Supplementary Note: Sequential variants of a nanobody against a DUF2795 domain-containing protein

The target is a DUF2795 domain-containing protein from Streptomyces.

Target sequence, numbered sequentially: MYLPVGPVRRADRQDHQDSEETAMASISPIDLQKALKGAEYPASRDDLVTLARDNGADDTLVEKLADAPTDEFDGPNDVQKAVFGNE
Starting nanobody, also numbered sequentially: QVQLVETGGGLVQAGGSLRLSCVASGGTSSISAMGWFRQAPGKERDFVAGISIKSGFTYYQDSVKGRFTISRDNAKNTVYLQMNSLKPEDTAVYYCKAQVRPPGSRYDSVPVWGRGTLVTVSS

Modelled complex:
Amino acid sequence: MYLPVGPVRRADRQDHQDSEETAMASISPIDLQKALKGAEYPASRDDLVTLARDNGADDTLVEKLADAPTDEFDGPNDVQKAVFGNE
Amino acid sequence: QVQLVETGGGLVQAGGSLRLSCVASGGTSSISAMGWFRQAPGKERDFVAGISIKSGFTYYQDSVKGRFTISRDNAKNTVYLQMNSLKPEDTAVYYCKAQVRPPGSRYDSVPVWGRGTLVTVSS
């Protein structure tokens, strides 16, 4: 039995994962890197929040920085953990 | 206004364990993070462990990683600090901190501190 392959791209497993539940994926590591351009470490949470806002970062990213439980970050890896969690 | 009450401090021998509790009350929906800081005599107050309320992400100072565990009661804004394998260097007053976001503020926060609880680790 012959099954024709149409011009439409084959649905992959990520298409049915594009529900409203994935809206949180709008922030990327590249977005964080741009937001913190010019950072010097160690840096206070408040200074990084100010820097990110001055660099035009998305409000959701800035809120995640502001929600960090520590007052200070020793380096960019610690900031990535605060924004993305263990993911 | 947010208020914090710490309990669980005391005297313990090296190698022992203590569990600290911090109960938050008053306006707790404005809390974005909670954590523990400590201050040894003659030293500055240092971060120990914290948790982001929305994400549940936990963060630890390197010197306590693997020995201390922060956790949150699923039912309320109560955080615990389980302290295992205590050393004399852990002797300090332990303070609970809440980061409180004022109404109408998206990024600003103010700290609220508890009164502290003394932990003494004897050799």

Structures and binding outcomes alike are computed from models, not measured, so every effect below is a prediction.

1. The binding call for S to Y at position 109 (CDR3) against the target is no change, as predicted, and the starting design remains the baseline. Neither S109 nor Y109 is placed reliably enough in the models for its contacts to be read. The result therefore says little about whether an aromatic side chain suits this position.

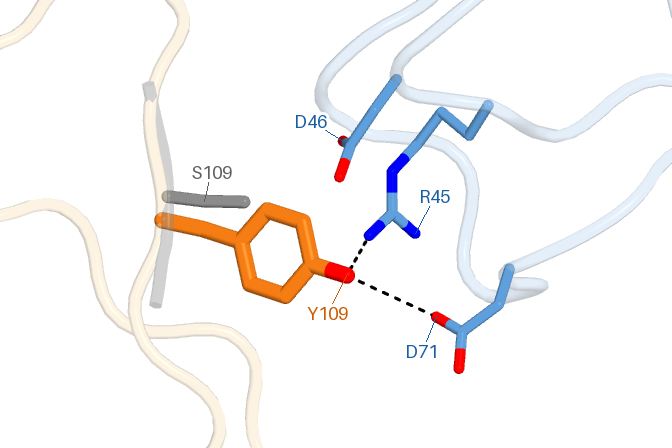
S to Y at position 109, with the old side chain in gray, the new one in orange and target residues R45, D46 and D71 in blue. Each close-up shows one of several predicted models, with close polar atoms joined by dashes; a bond that most other predictions lack is treated as absent in the text.

2. Binding verdict, Y to T at position 59 (CDR2) with Q to N at position 99 (CDR3) in the binder: greatly improved, by prediction. Both mutations enter the baseline. The starting pose is too uncertain for comparison, but the new one places T59 lightly against target P69 and T70, and N99 lightly against R45, A68 and P69. Both replacements are smaller than the originals, which may ease the fit. The mutations arrive together, so neither can be credited alone.

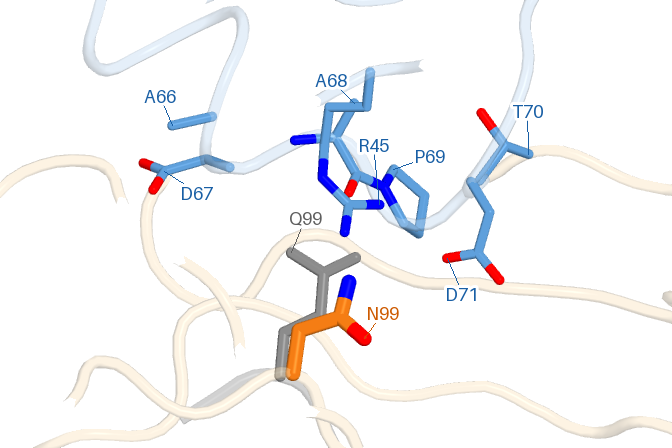
Q to N at position 99, with target residues R45, A66, D67, A68, P69, T70 and D71.

3. Should R to Y at position 101 (CDR3) be adopted, the target is expected to be held much more weakly; R101 stays. In the baseline, R101 forms a salt bridge with target D67, hydrogen-bonds to the backbone of A66 and rests against that residue. Y101 keeps the A66 contacts and hydrogen-bonds to D67, but it carries no positive charge to pair with the acid. That lost charge is the likely reason. Contact between binder R106 and target D59 also disappears.

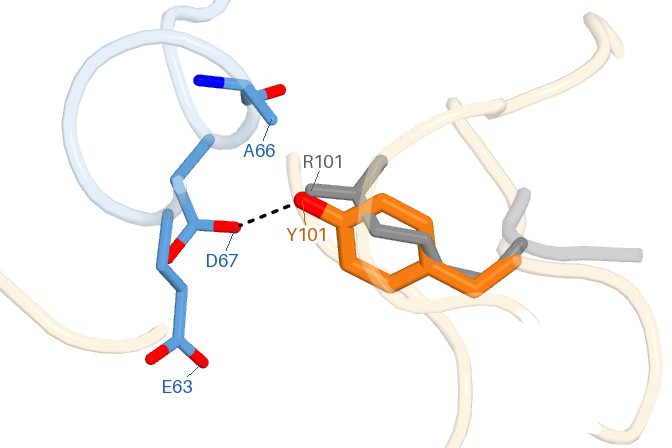
R to Y at position 101, with target residues E63, A66 and D67.

4. Variant F to N at position 57 (CDR2), scored against the target: a large predicted loss in affinity, and F57 is kept. The phenylalanine lies against target P69, K81, A82 and G85. With asparagine, the model no longer gives a dependable placement, so no replacement contacts can be described. A small polar side chain probably cannot stand in for the nonpolar surface that F57 offers to P69 and A82.

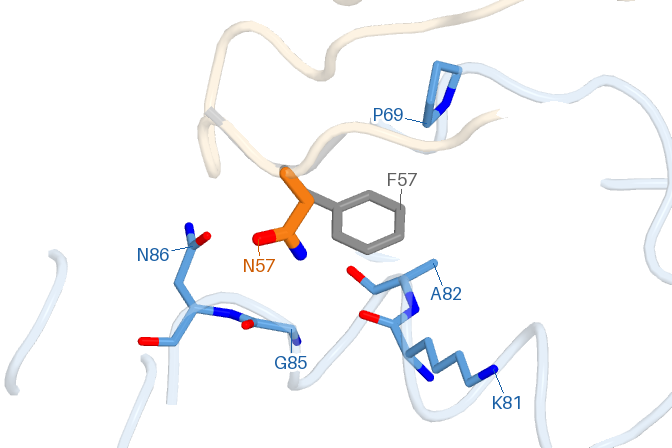
F to N at position 57, laid onto the earlier design's pose, with target residues P69, K81, A82, G85 and N86.

5. The binding call for Y to F at position 107 (CDR3) against the target is a predicted gain, and F107 joins the baseline. Y107 hydrogen-bonds to target D59 and sits among V49, R53, V62, E63 and A66. F107 gives up the hydrogen bond and the V49 contact, yet still lies against R53, V62, E63 and A66, now touching D59 as well. The inference is that the aromatic ring matters more here than the hydroxyl, since V62 and A66 offer a nonpolar surface.

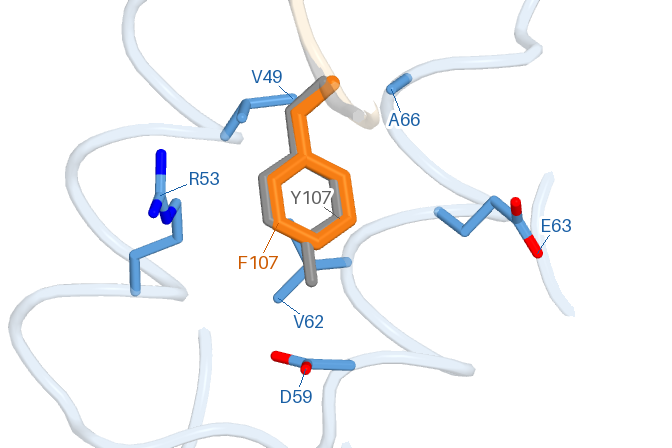
Y to F at position 107, with target residues V49, R53, D59, V62, E63 and A66.

6. Binding verdict, F to R at position 107 in the binder: much worsened, by prediction. F107 remains in the baseline. Its contacts with target R53, D59, V62, E63 and A66 have no reliable counterpart in the R107 model. Arginine might be expected to favor the acids D59 and E63, but it is not aromatic, and it brings a positive charge towards R53. Losing the nonpolar ring is the more probable cause.

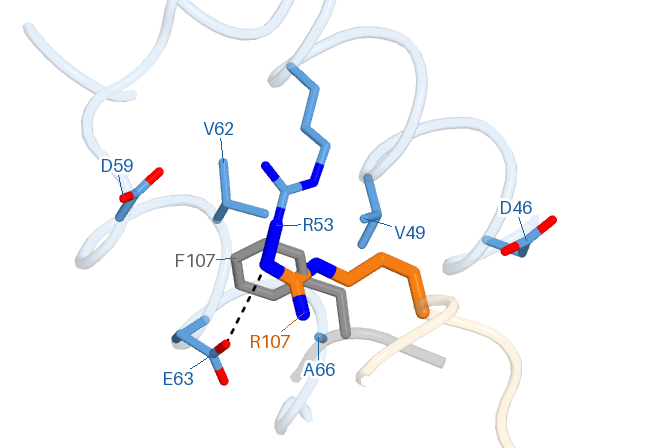
F to R at position 107, with target residues D46, V49, R53, D59, V62, E63 and A66.

7. Should F to V at position 57 be adopted, the target is predicted to be held more tightly; V57 enters the baseline. F57 lies against target P69, K81 and A82, whereas the smaller V57 meets F84. Around it, binder F47 gains contact with P69, S52 with D67, and T59 a hydrogen bond to the backbone of K81, while S32 loses its contact with D67. A compact nonpolar side chain may let these neighbors settle closer while still offering F84 a suitable surface.

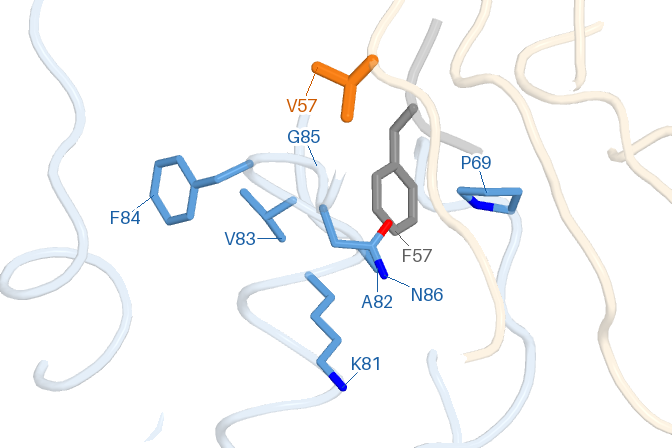
F to V at position 57, with target residues P69, K81, A82, V83, F84, G85 and N86.

8. Variant V to N at position 57, scored against the target: a large predicted loss in affinity, so V57 stays. The valine's contact with target F84 gives way to one between N57 and G85. Binder T59 also loses its hydrogen bond to the K81 backbone and its contacts with K81 and A82. Asparagine is close to valine in size, so polarity is the likelier problem beside the aromatic F84.

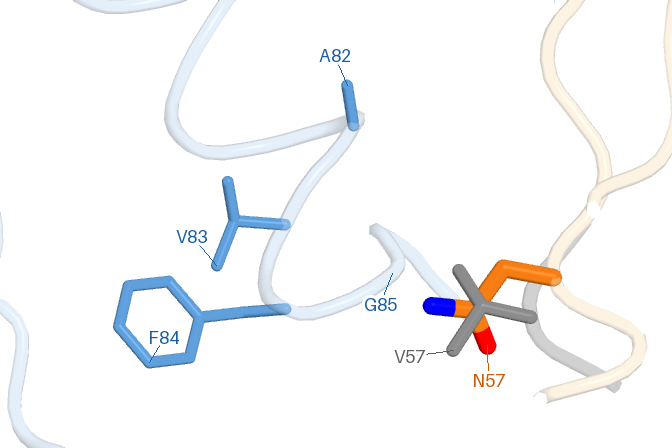
V to N at position 57, with target residues A82, V83, F84 and G85.

9. The binding call for A to S at position 33 (CDR1) against the target is no change, by prediction, and A33 is retained. Either side chain rests against target P69. The S33 model does lose the hydrogen bond from the N99 side chain to the backbone of A68, without a predicted penalty. Serine adds only a small hydroxyl, which probably explains why the site accepts it.

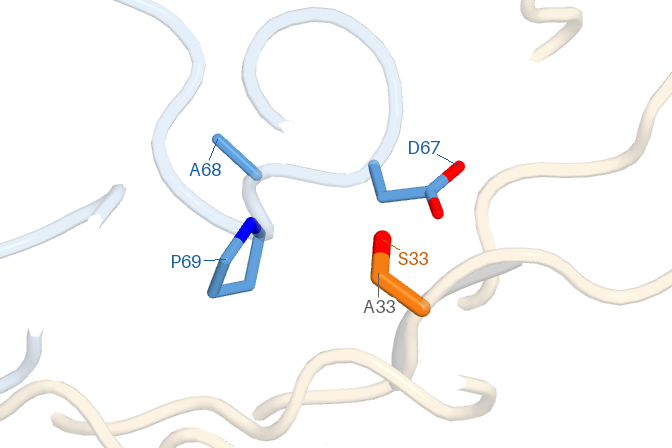
A to S at position 33, with target residues D67, A68 and P69.

10. Binding verdict, R to M at position 106 (CDR3) in the binder: steady, as modeled, and R106 is kept. R106 forms salt bridges with target D59 and E63, but M106 has only a faint contact with D59. Binder R101 also loses its packing against A66. Losing so much charge pairing would suggest a weaker complex, and the contacts do not explain why none is predicted.

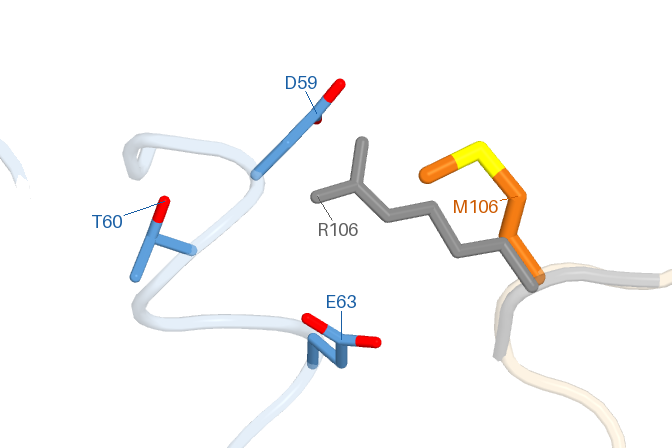
R to M at position 106, with target residues D59, T60 and E63.

11. Should T to Y at position 59 be adopted, the target is expected to be held more weakly; T59 stays. Y59 touches target P69, K81 and A82, but the threonine's hydrogen bond to the K81 backbone is gone. So are binder Y60's contact with E87, D62's salt bridge with K81 and K65's hydrogen bond to the N86 backbone. The bulkier ring probably displaces these neighbors, costing more than its own added contact returns.

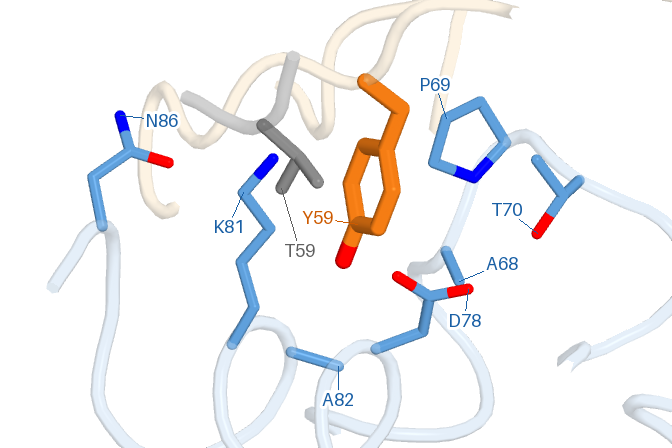
T to Y at position 59, with target residues A68, P69, T70, D78, K81, A82 and N86.

12. Variant R to K at position 106, scored against the target: no predicted change in affinity, and the baseline keeps R106. K106 retains the salt bridge with target D59 but loses the one with E63. Lysine preserves the positive charge, which is consistent with the result, although the uncharged M106 was tolerated too. Pairing at this position therefore appears dispensable in the models.

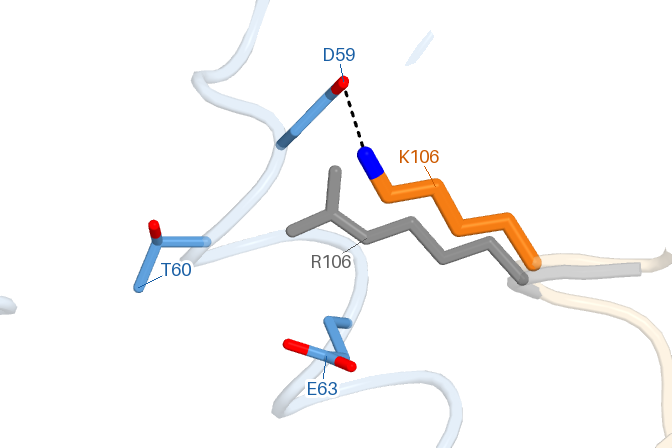
R to K at position 106, with target residues D59, T60 and E63.

13. The binding call for N to S at position 99 against the target is a large predicted loss, so N99 remains. The asparagine side chain hydrogen-bonds to the backbone of target A68; S99 hydrogen-bonds to R45 instead. Serine's shorter side chain may fill this site poorly. The missing A68 bond cannot be the whole explanation, because the S33 variant lost it without penalty.

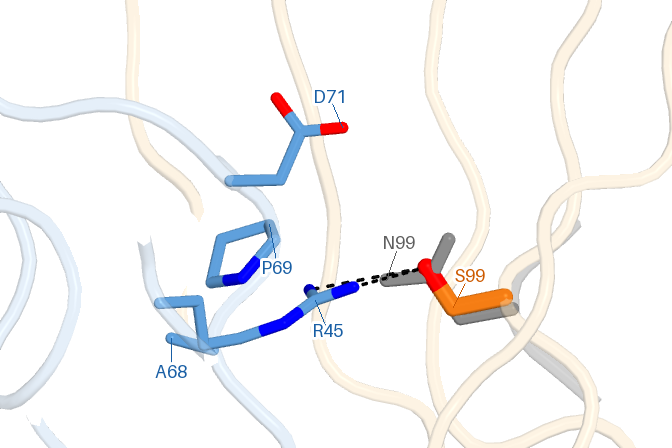
N to S at position 99, with target residues R45, A68, P69 and D71.

14. Binding verdict, I to M at position 51 (CDR2) with T to E at position 59 in the binder: much worsened, by prediction, and neither is adopted. M51 keeps the slight contact that I51 has with target P69. E59 touches P69, T70 and K81 but loses the hydrogen bond to the K81 backbone. Contacts from binder F47 to P69 and V57 to F84 vanish, as does Y60's backbone hydrogen bond to N86. The larger, charged E59 is a plausible cause, but the pair does not isolate it.

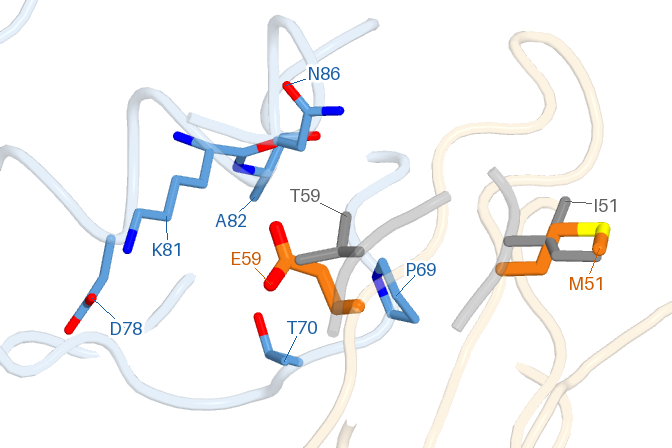
T to E at position 59 and I to M at position 51, with target residues P69, T70, D78, K81, A82 and N86.

15. Should I to Y at position 51 and F to W at position 107 be adopted together, the target is predicted to be held much more weakly; I51 and F107 stay. I51 only grazes target P69, while F107 sits among R53, D59, V62, E63 and A66. Neither replacement is placed dependably. Both are larger than the originals, so crowding is possible, but the blame cannot be divided between them.

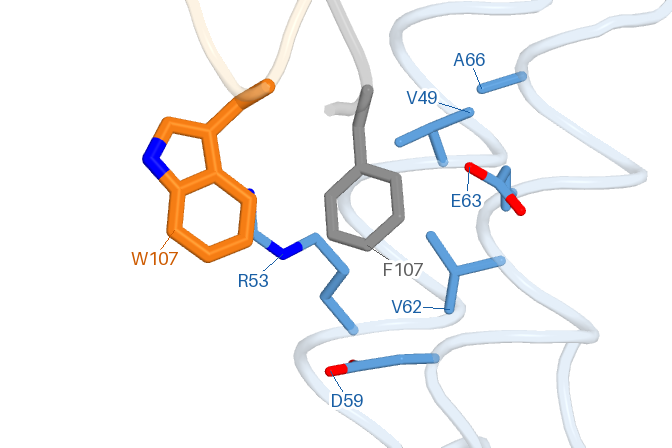
F to W at position 107, laid onto the earlier design's pose, with target residues V49, R53, D59, V62, E63 and A66.

16. Variant A to H at position 33 with R to H at position 106, scored against the target: a large predicted loss in affinity, and both original residues are kept. A33 rests against target P69, and R106 pairs with D59 and E63; neither histidine has a reliable placement. Since position 106 tolerated both M and K, the bulkier H33 is the likelier suspect, though no variant tests it alone.

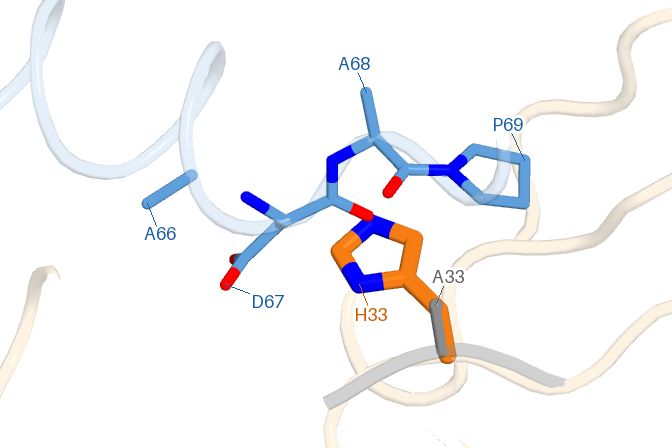
A to H at position 33, laid onto the earlier design's pose, with target residues A66, D67, A68 and P69.

17. The binding call for N to Y at position 99 against the target is a large predicted loss, and N99 stays in the baseline. Its side-chain hydrogen bond to the A68 backbone has no dependable replacement in the Y99 model. Tyrosine is much larger than asparagine, so poor fit is a reasonable inference.

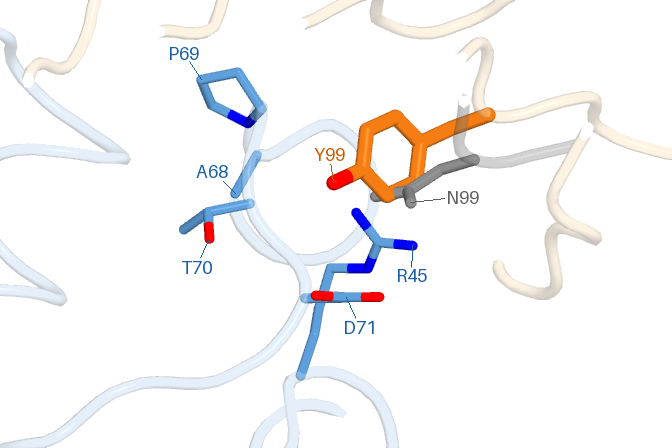
N to Y at position 99, with target residues R45, A68, P69, T70 and D71.

18. Binding verdict, S to A at position 32 (CDR1) with R to P at position 101 in the binder: much worsened, by prediction, and neither mutation is kept. S32 makes only slight contact with target A66 and D67, whereas R101 has the salt bridge with D67 and the hydrogen bond to the A66 backbone. Proline can supply neither interaction. That probably accounts for much of the loss, although the contribution of S32A remains unseparated.

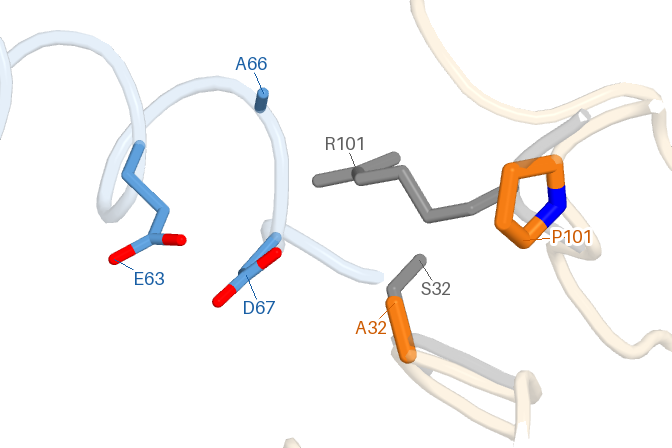
R to P at position 101 and S to A at position 32, laid onto the earlier design's pose, with target residues E63, A66 and D67.

The overall best is the variant from paragraph 7, which carries Y59T, Q99N, Y107F and F57V. It is predicted to bind far better than the starting design, with a confidently modeled interface.

Final nanobody sequence: QVQLVETGGGLVQAGGSLRLSCVASGGTSSISAMGWFRQAPGKERDFVAGISIKSGVTTYQDSVKGRFTISRDNAKNTVYLQMNSLKPEDTAVYYCKANVRPPGSRFDSVPVWGRGTLVTVSS

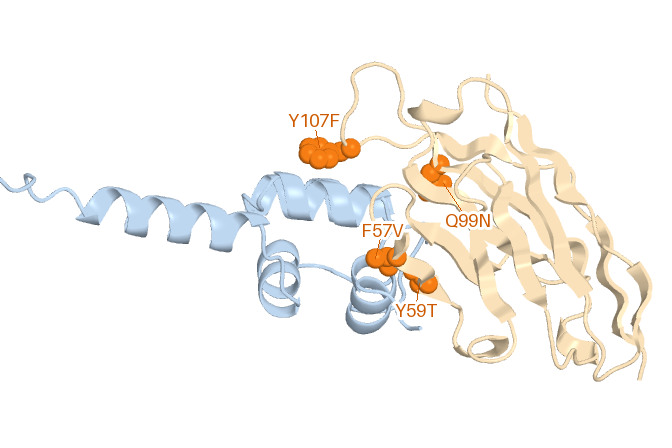
The whole final complex, with the target in pale blue, the binder in pale orange and the side chains that differ from the start as orange spheres.

For this target, the predictions favor a binder that matches a nonpolar surface flanked by charges. Position 107 wants an aromatic side chain against V62 and A66: phenylalanine is favored over tyrosine, arginine is disfavored, and tryptophan is unresolved because it was tried only alongside I51Y. Position 57 wants a compact nonpolar residue near F84; valine is favored over phenylalanine, and asparagine fails beside either baseline. Position 101 wants arginine, whose charge pairs with D67. Position 99 favors asparagine over serine or tyrosine, and position 59 favors threonine over tyrosine, with glutamate doubtful. Position 106 is more permissive, accepting arginine, lysine or methionine, while position 33 accepts alanine or serine. Other modeled contacts, including salt bridges from K54 to E63, K97 to D71 and D62 to K81, were never mutated directly, so keeping them is a cautious choice rather than a tested rule. The main things to avoid are polar substitutions at 57, loss of the positive charge at 101, and bulk at 59 or 99.